# Substitutions in a minibinder against a Bacillus cereus deacetylase

The target was probable N-acetyl-alpha-D-glucosaminyl L-malate deacetylase 2 from Bacillus cereus.

Target sequence: MERHVLVVFPHPDDEAYAAGGTIRLLTDQGVPVTYACGTLGQMGRNMGKNVFANRETIPHIRKKELKDACEAMGIKDLRMLGFHDKTLEFEDVDFVADKIEAIIQEVNPSRIITFYPEHGVHPDHNAFGRAVVRAVSRMPKEERPVIHAVAITKNREAVLGEPDVVNNISEVFDHKLTALGAHRSQTEAMLEDTHAKIKNKDAATLKWLQLEQFWTYKWE

Starting minibinder sequence: SEKQIFVDEIDERRASQFFFLLALLPKEQVDQLFDQYEVVLKGKTIDEKYAAALKFEELYAKFYAEARAEDAANQ

In silico complex, binder last:
């Protein structure tokens, strides 16, 4: 059984989209999971049918949503790192890596789940992936946790090849949907439409929603 | 400003939604959305980013409406 998994993403909802099923499978097996979330998505706003939300209230709302999502995934150890949304790309990579390294030293993970550097599309996704790789690179090669990284760029397969980690999350699909639904301010309308495709048994939708895919980060 | 708020909404809203776009839309349409999103990211001024973000939302809305119509036809 895996010792401890560290999940590292910059924005509330990244974890549910990328790894909600994988996380739930791990926690159902009794694997400890720590989630280090970089920001509270402070530059976002309420989407869907809410009439008004402002940037002073959205961090409080998203913090509660994040905690509810963690409950759905079985995450008992949430670390809010306190970075501001959209500023991670300007942070010194070593500064962010220092915070991640401190968590690595505390929990001694066997695996880290994060964004693949330069394949996260959003600058904050890439900055956090770079910081994870930097933090792990400081460790002796033999002691490094395995990095399973999501990649969502257009060219991901041309550059990285096919994903070498493909997790079937069909048994916990409902928990992933609950975790996504907990991020209500961000996901409500899209989930209604996604549910319709699921009900109609759309093969492409089922494949992408029932599988979670990662690349093992390769050193050198 | 309202332009900056709109650009920020597109940036935050769509970054994570690309996970769903790969499942919901044909690859050709997803590729066009990736290309237009990159134009938003690489804009040098708020006016450039705003114009690109408006175009992104128009493409997204068009492609999404087409996907919903296809779902209805398959019922």

All structures and effects on binding described here were computed by a structure prediction model, and none was measured in a laboratory.

## Helix 1 and the flanking helices

The first step made E12Y and D71N in the starting baseline, and together they were predicted to be harmless. Binder Glu12 had formed a salt bridge with target Arg62, close to the similarly charged Asp85. Tyrosine instead lay against target Met43 and hydrogen-bonded to Asp85 and the Gly41 backbone. Binder residue 71 traded its salt bridge with target Lys197 for contact with Ala196, and the pose shifted. Gains and losses may have balanced, and neither substitution was kept.

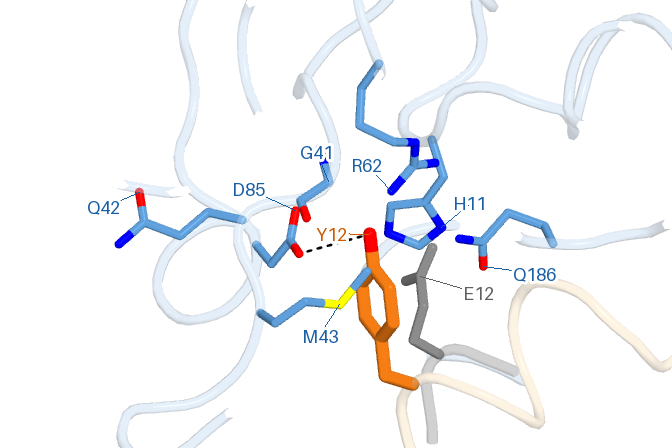
E12Y, with the old side chain in gray, the new one in orange and target residues, including Gly41, Met43, Arg62 and Asp85, in blue. Here and below, any dashes link polar atoms that lie close in one sampled model; the text goes by what most predictions agree on, which may be fewer bonds.

With L24N, D31Y and Y64K, predicted affinity decreased. Binder Asn24 stayed against target Lys197 and added a hydrogen bond to Thr205, while Tyr31 stayed against target Lys154 and added one to Arg156. Binder Lys64 formed a salt bridge with target Asp193, replacing tyrosine's packing and hydrogen bond. The new polar contacts may not have repaid the lost nonpolar surface, but no single substitution could be blamed. The baseline stood.

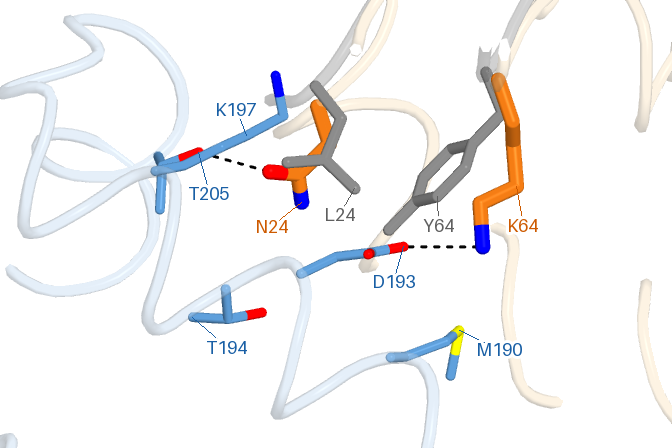
L24N and Y64K near target Asp193, Lys197 and Thr205.

The variant carrying F18N, F20V and A23Q was expected to be a far weaker binder and was dropped. Binder Phe18 had touched target Val121, and Phe20 had nestled among target Tyr17, Leu180, Met190, Thr194 and Leu209. Binder Ala23 had rested against target Trp208. The variant could not be placed reliably, so its contacts were unknown. Removing both aromatic rings plausibly cost much of the hydrophobic packing.

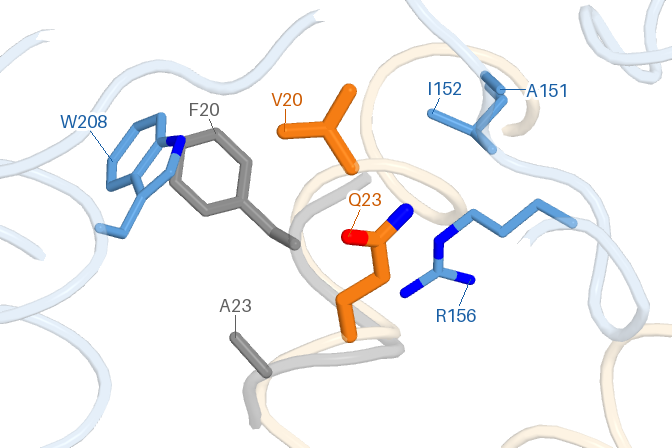
F20V and A23Q, with the old binder laid onto the new pose, near target Ile152, Arg156 and Trp208.

After L22V and F34Q, the modelled interface deteriorated. Binder Val22 still reached target Trp208, as leucine had. In helix 2, however, Phe34 had covered target Val121, Thr153 and Lys154, whereas glutamine met only Lys154. Loss of the ring was the likelier cause, although this step did not isolate it. Both substitutions were discarded.

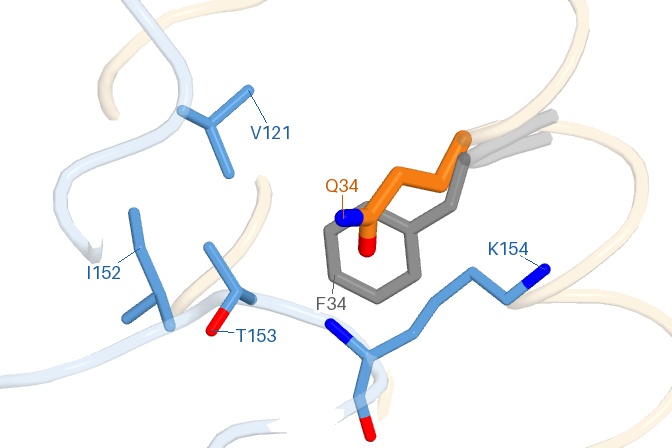
F34Q beside target Val121, Ile152, Thr153 and Lys154.

## The middle and end of helix 1

A15W was predicted to be harmful and was not retained. Binder Ala15 had sat against target His122, while tryptophan extended to target Met43, Phe115, His125 and Ile152 and hydrogen-bonded to Asp14. The binder moved, and its Asp8 and Glu9 lost their salt bridges to target Lys86 and Arg45, respectively. The bulky ring apparently made room for its own contacts by displacing the helix.

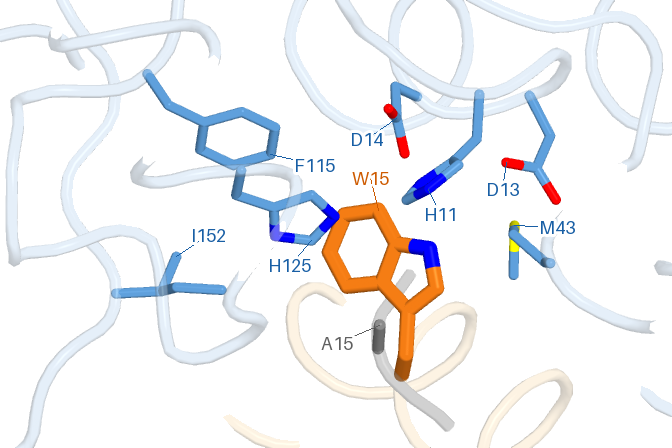
A15W among target Asp14, Met43, Phe115, His125 and Ile152.

With L22E, the design was predicted to bind far more tightly. Binder Leu22 had leaned on target Trp208, whereas glutamate formed a salt bridge with target Arg156. Elsewhere, binder Phe19 gained a backbone hydrogen bond to target Trp208, although Phe34 lost contact with target Val121. Pairing with the arginine, which neither leucine nor valine could do, probably explained the gain. This variant became the baseline.

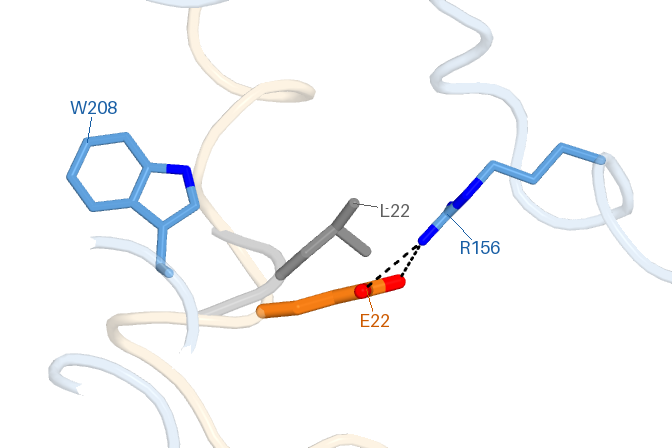
L22E beside target Arg156 and Trp208.

The next step combined D11L, F19L and D71V, and predicted affinity increased. Binder Leu19 kept phenylalanine's contacts with target Tyr17, Ala18, Val150 and Ile152, but not those with Asp14, Phe115 or Trp208. Binder Val71 lay against target Lys197 and Asn200 without the former salt bridge, and residue 11 only grazed target His122 before and after. An easier fit for leucine or the removal of acidic side chains may have helped, but the effects could not be separated. All three entered the baseline.

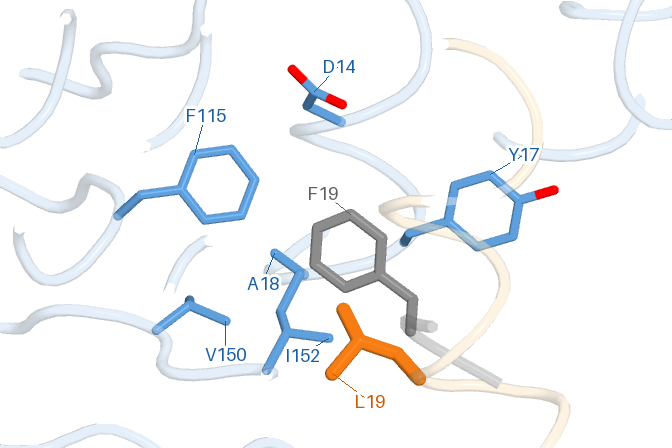
F19L among target Tyr17, Ala18, Phe115, Val150 and Ile152.

## Helices 2 and 3 and the polar stretch of helix 1

A67N was predicted to be harmless. Neither alanine nor asparagine at this helix 3 position held a consistent contact with the target, which probably explained the tolerance. Some packing changed elsewhere, notably around target Met190, and the baseline kept alanine.

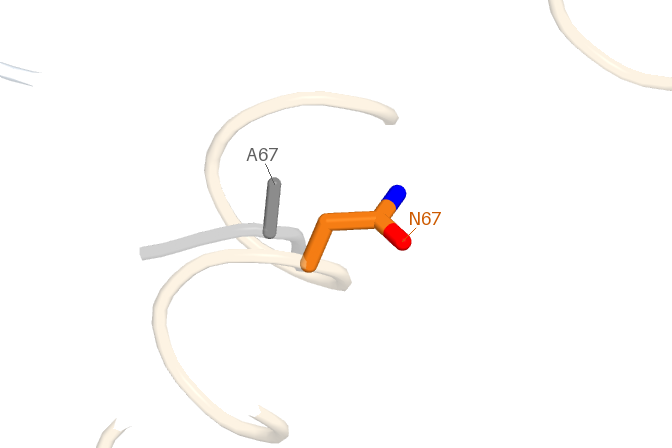
A67N, with no target residue close enough to be drawn.

With Y37M, the design was predicted to bind far more weakly. Binder Tyr37 had rested against target Val121, which methionine scarcely reached. Contacts along helix 1 also changed, including loss of the salt bridge from binder Asp8 to target Lys86. The rigid ring may have braced helix 2 against the target loop, although the local change alone did not explain so large an effect. Tyrosine was retained.

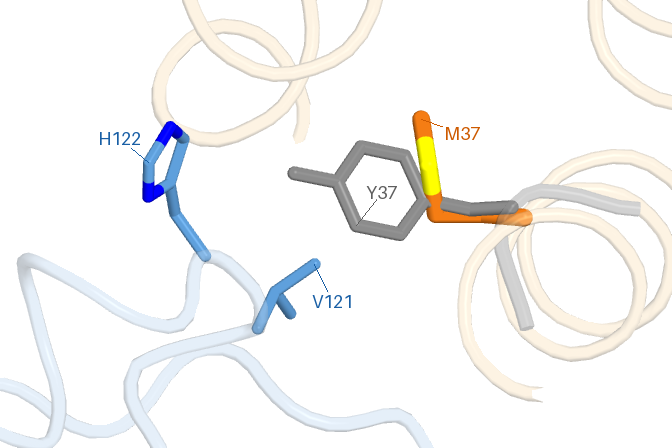
Y37M beside target Val121 and His122.

Pairing I5E with A67N left predicted affinity about the same. Binder Ile5 had touched target Arg55, and glutamate formed a salt bridge with that residue while lying against Arg45. Binder Asn67 only brushed target Lys197. Loss of the salt bridge between binder Asp8 and target Lys86 may have offset the new one, and the pair was not adopted.

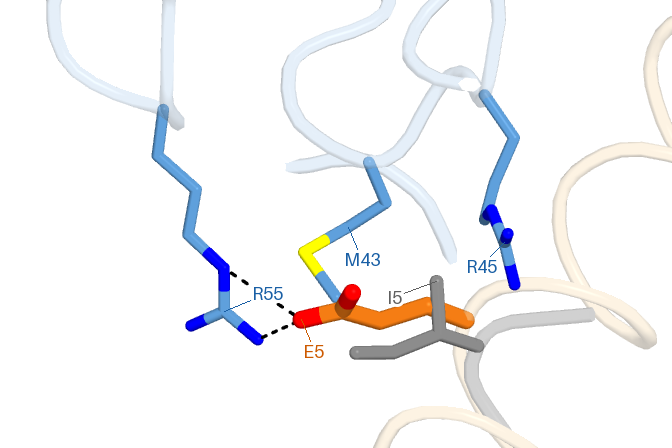
I5E near target Met43, Arg45 and Arg55.

S16I and A23H were together predicted to be harmless. At binder position 16, isoleucine gave up serine's hydrogen bond to target Asp14 but fitted against Asp14, Tyr17, Phe115 and His125. Binder His23 met target Trp208 and Leu209, as alanine had. Broader packing perhaps compensated for the missing hydrogen bond. The baseline was unchanged.

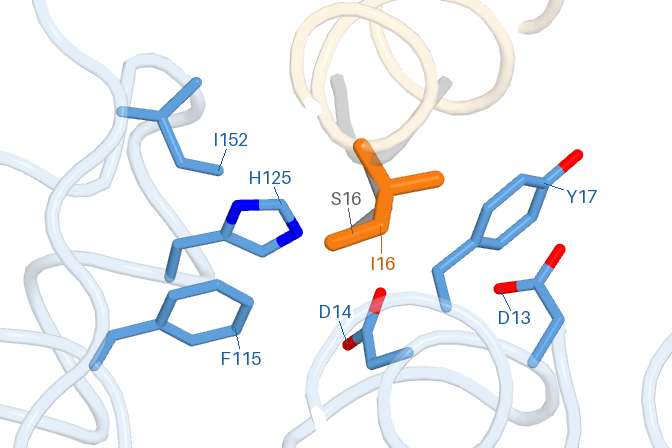
S16I among target Asp14, Tyr17, Phe115 and His125.

The variant with E2R, E12Y and Y64M was expected to bind about as well as the baseline. Binder Arg2 lost glutamate's marginal contact with target Arg45. Binder Tyr12 replaced the salt bridge to target Arg62 with hydrogen bonds to Arg62 and the Pro12 backbone, and lay against His11, Gln42 and Met43. Binder Met64 preserved the contact with target Asp193. Tyrosine again seemed a workable alternative at position 12, but none of these substitutions was carried forward.

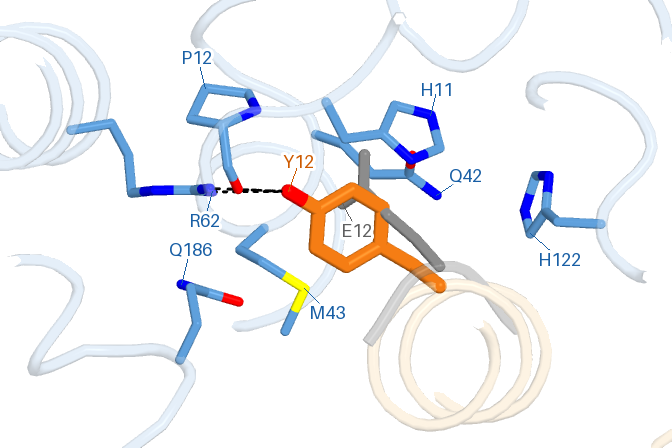
E12Y among target His11, Pro12, Gln42, Met43 and Arg62.

On substitution of Y60K, the modelled interface deteriorated sharply. Binder Tyr60 had only skimmed target Met190, and lysine made no lasting target contact, so direct contacts did not account for the result. Elsewhere, binder Gln17 lost its hydrogen bond to target Tyr17, and Phe18 parted from target Ile152. The tyrosine may have supported the binder's own helical packing, and it stayed in the baseline.

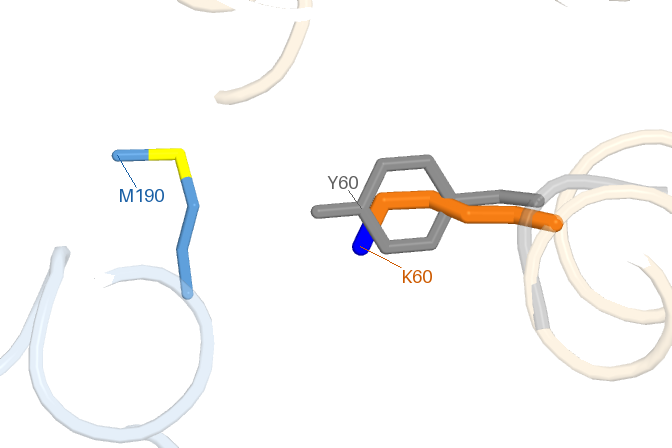
Y60K near target Met190.

I5E alone produced essentially no change in predicted affinity. In place of isoleucine's packing against target Arg55, glutamate formed salt bridges with Arg55 and Lys86, hydrogen-bonded to Asn46 and touched Gly44. Binder Asp8 again lost its salt bridge to target Lys86. Both I5E variants thus suggested that the added charge redistributed interactions without a net gain. Isoleucine remained.

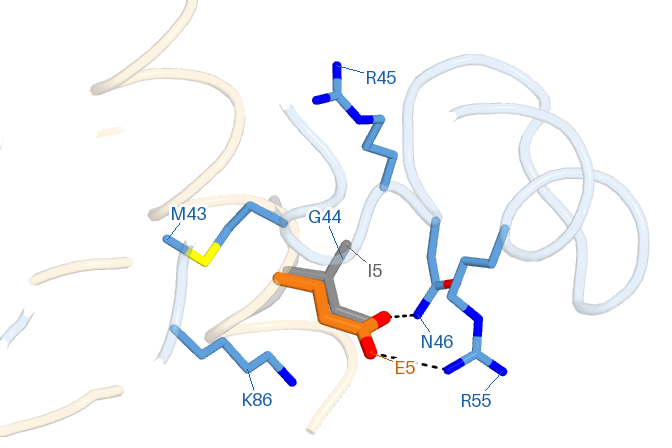
I5E near target Gly44, Asn46, Arg55 and Lys86.

## The target's Lys154 loop and the interface rim

The F34I variant was expected to be a weaker binder and was set aside. Binder Phe34 had spanned target Val121, Ile152, Thr153 and Lys154, whereas isoleucine made only glancing contacts there, and the pose shifted. Taken with the earlier glutamine variant, this suggested that the site needed the breadth of an aromatic ring and that hydrophobicity alone was insufficient.

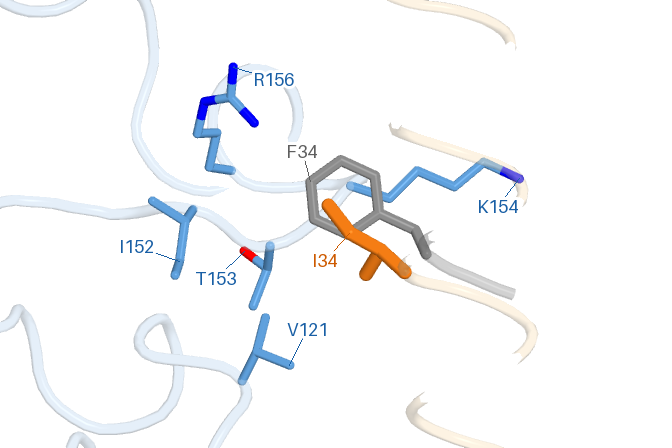
F34I beside target Val121, Ile152, Thr153 and Lys154.

Together, D8E, D31Q and D35Q were predicted to be harmful. Binder Glu8 preserved the salt bridge to target Lys86 and added packing against it and Met43. Binder Asp31 had touched target Lys154 and Asp35 had formed a salt bridge with it, but the glutamines largely let go of that lysine. Neutralizing this acidic pair was a plausible cause, though it was not tested separately. The baseline was retained.

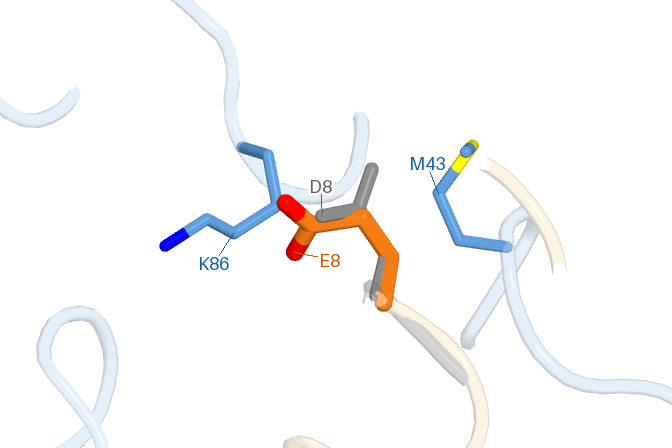
D8E beside target Met43 and Lys86.

With F6L and Y64M, the modelled interface improved slightly, and both substitutions were kept. Binder Phe6 had made faint contact with target Arg45, and leucine had no regular partner on the target. Binder Met64 lay against target Asp193, as tyrosine had. These local contacts explained little. The small gain may have arisen along helix 1, where Leu19 gained a backbone hydrogen bond to target Trp208, Leu21 met target Met190 and Ala23 met target Thr205.

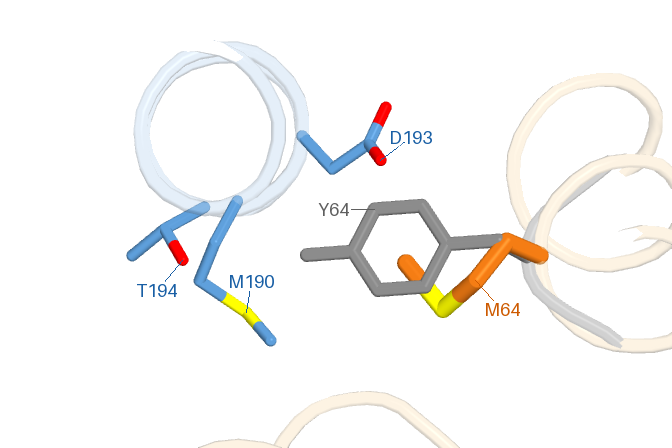
Y64M near target Met190, Asp193 and Thr194.

## The whole interface

The best design overall carried F6L, D11L, F19L, L22E, Y64M and D71V. It was predicted to bind far more tightly than the starting design, and its interface was modelled with confidence.

Final minibinder sequence: SEKQILVDEILERRASQFLFLEALLPKEQVDQLFDQYEVVLKGKTIDEKYAAALKFEELYAKFMAEARAEVAANQ

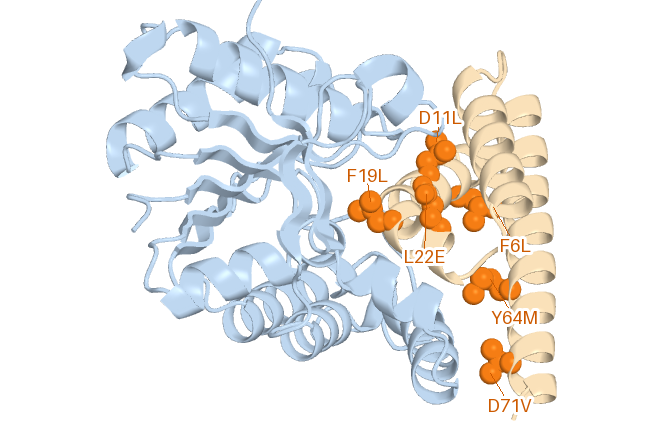
The whole final complex, with the target in pale blue, the binder in pale orange and side chains that differ from the start as orange spheres.

The predictions favored a hydrophobic face on binder helix 1, with Leu19 against target Tyr17, Ala18, Val150 and Ile152, and Phe20 against target Tyr17, Leu180 and Leu209. They also favored a small residue at binder position 15 and aromatic rings at 34 and 37, facing the target's Lys154 and Val121 loops. Tyrosine was strongly preferred to lysine at binder position 60 despite little direct contact.

Around this core, the predictions favored acidic side chains opposite particular basic residues. The clearest case was binder Glu22 facing target Arg156, with less direct support for binder Asp31 and Asp35 beside target Lys154. Binder positions 5 and 67 tolerated the substitutions tried, as did 12, 16 and 71 within combinations, and position 64 accepted methionine.

The changes to avoid, according to the predictions, were bulk at binder position 15 and loss of the rings at 34, 37 or 60. On the evidence of combined substitutions, they also included removing Phe18 and Phe20 and neutralizing the acidic pair on helix 2.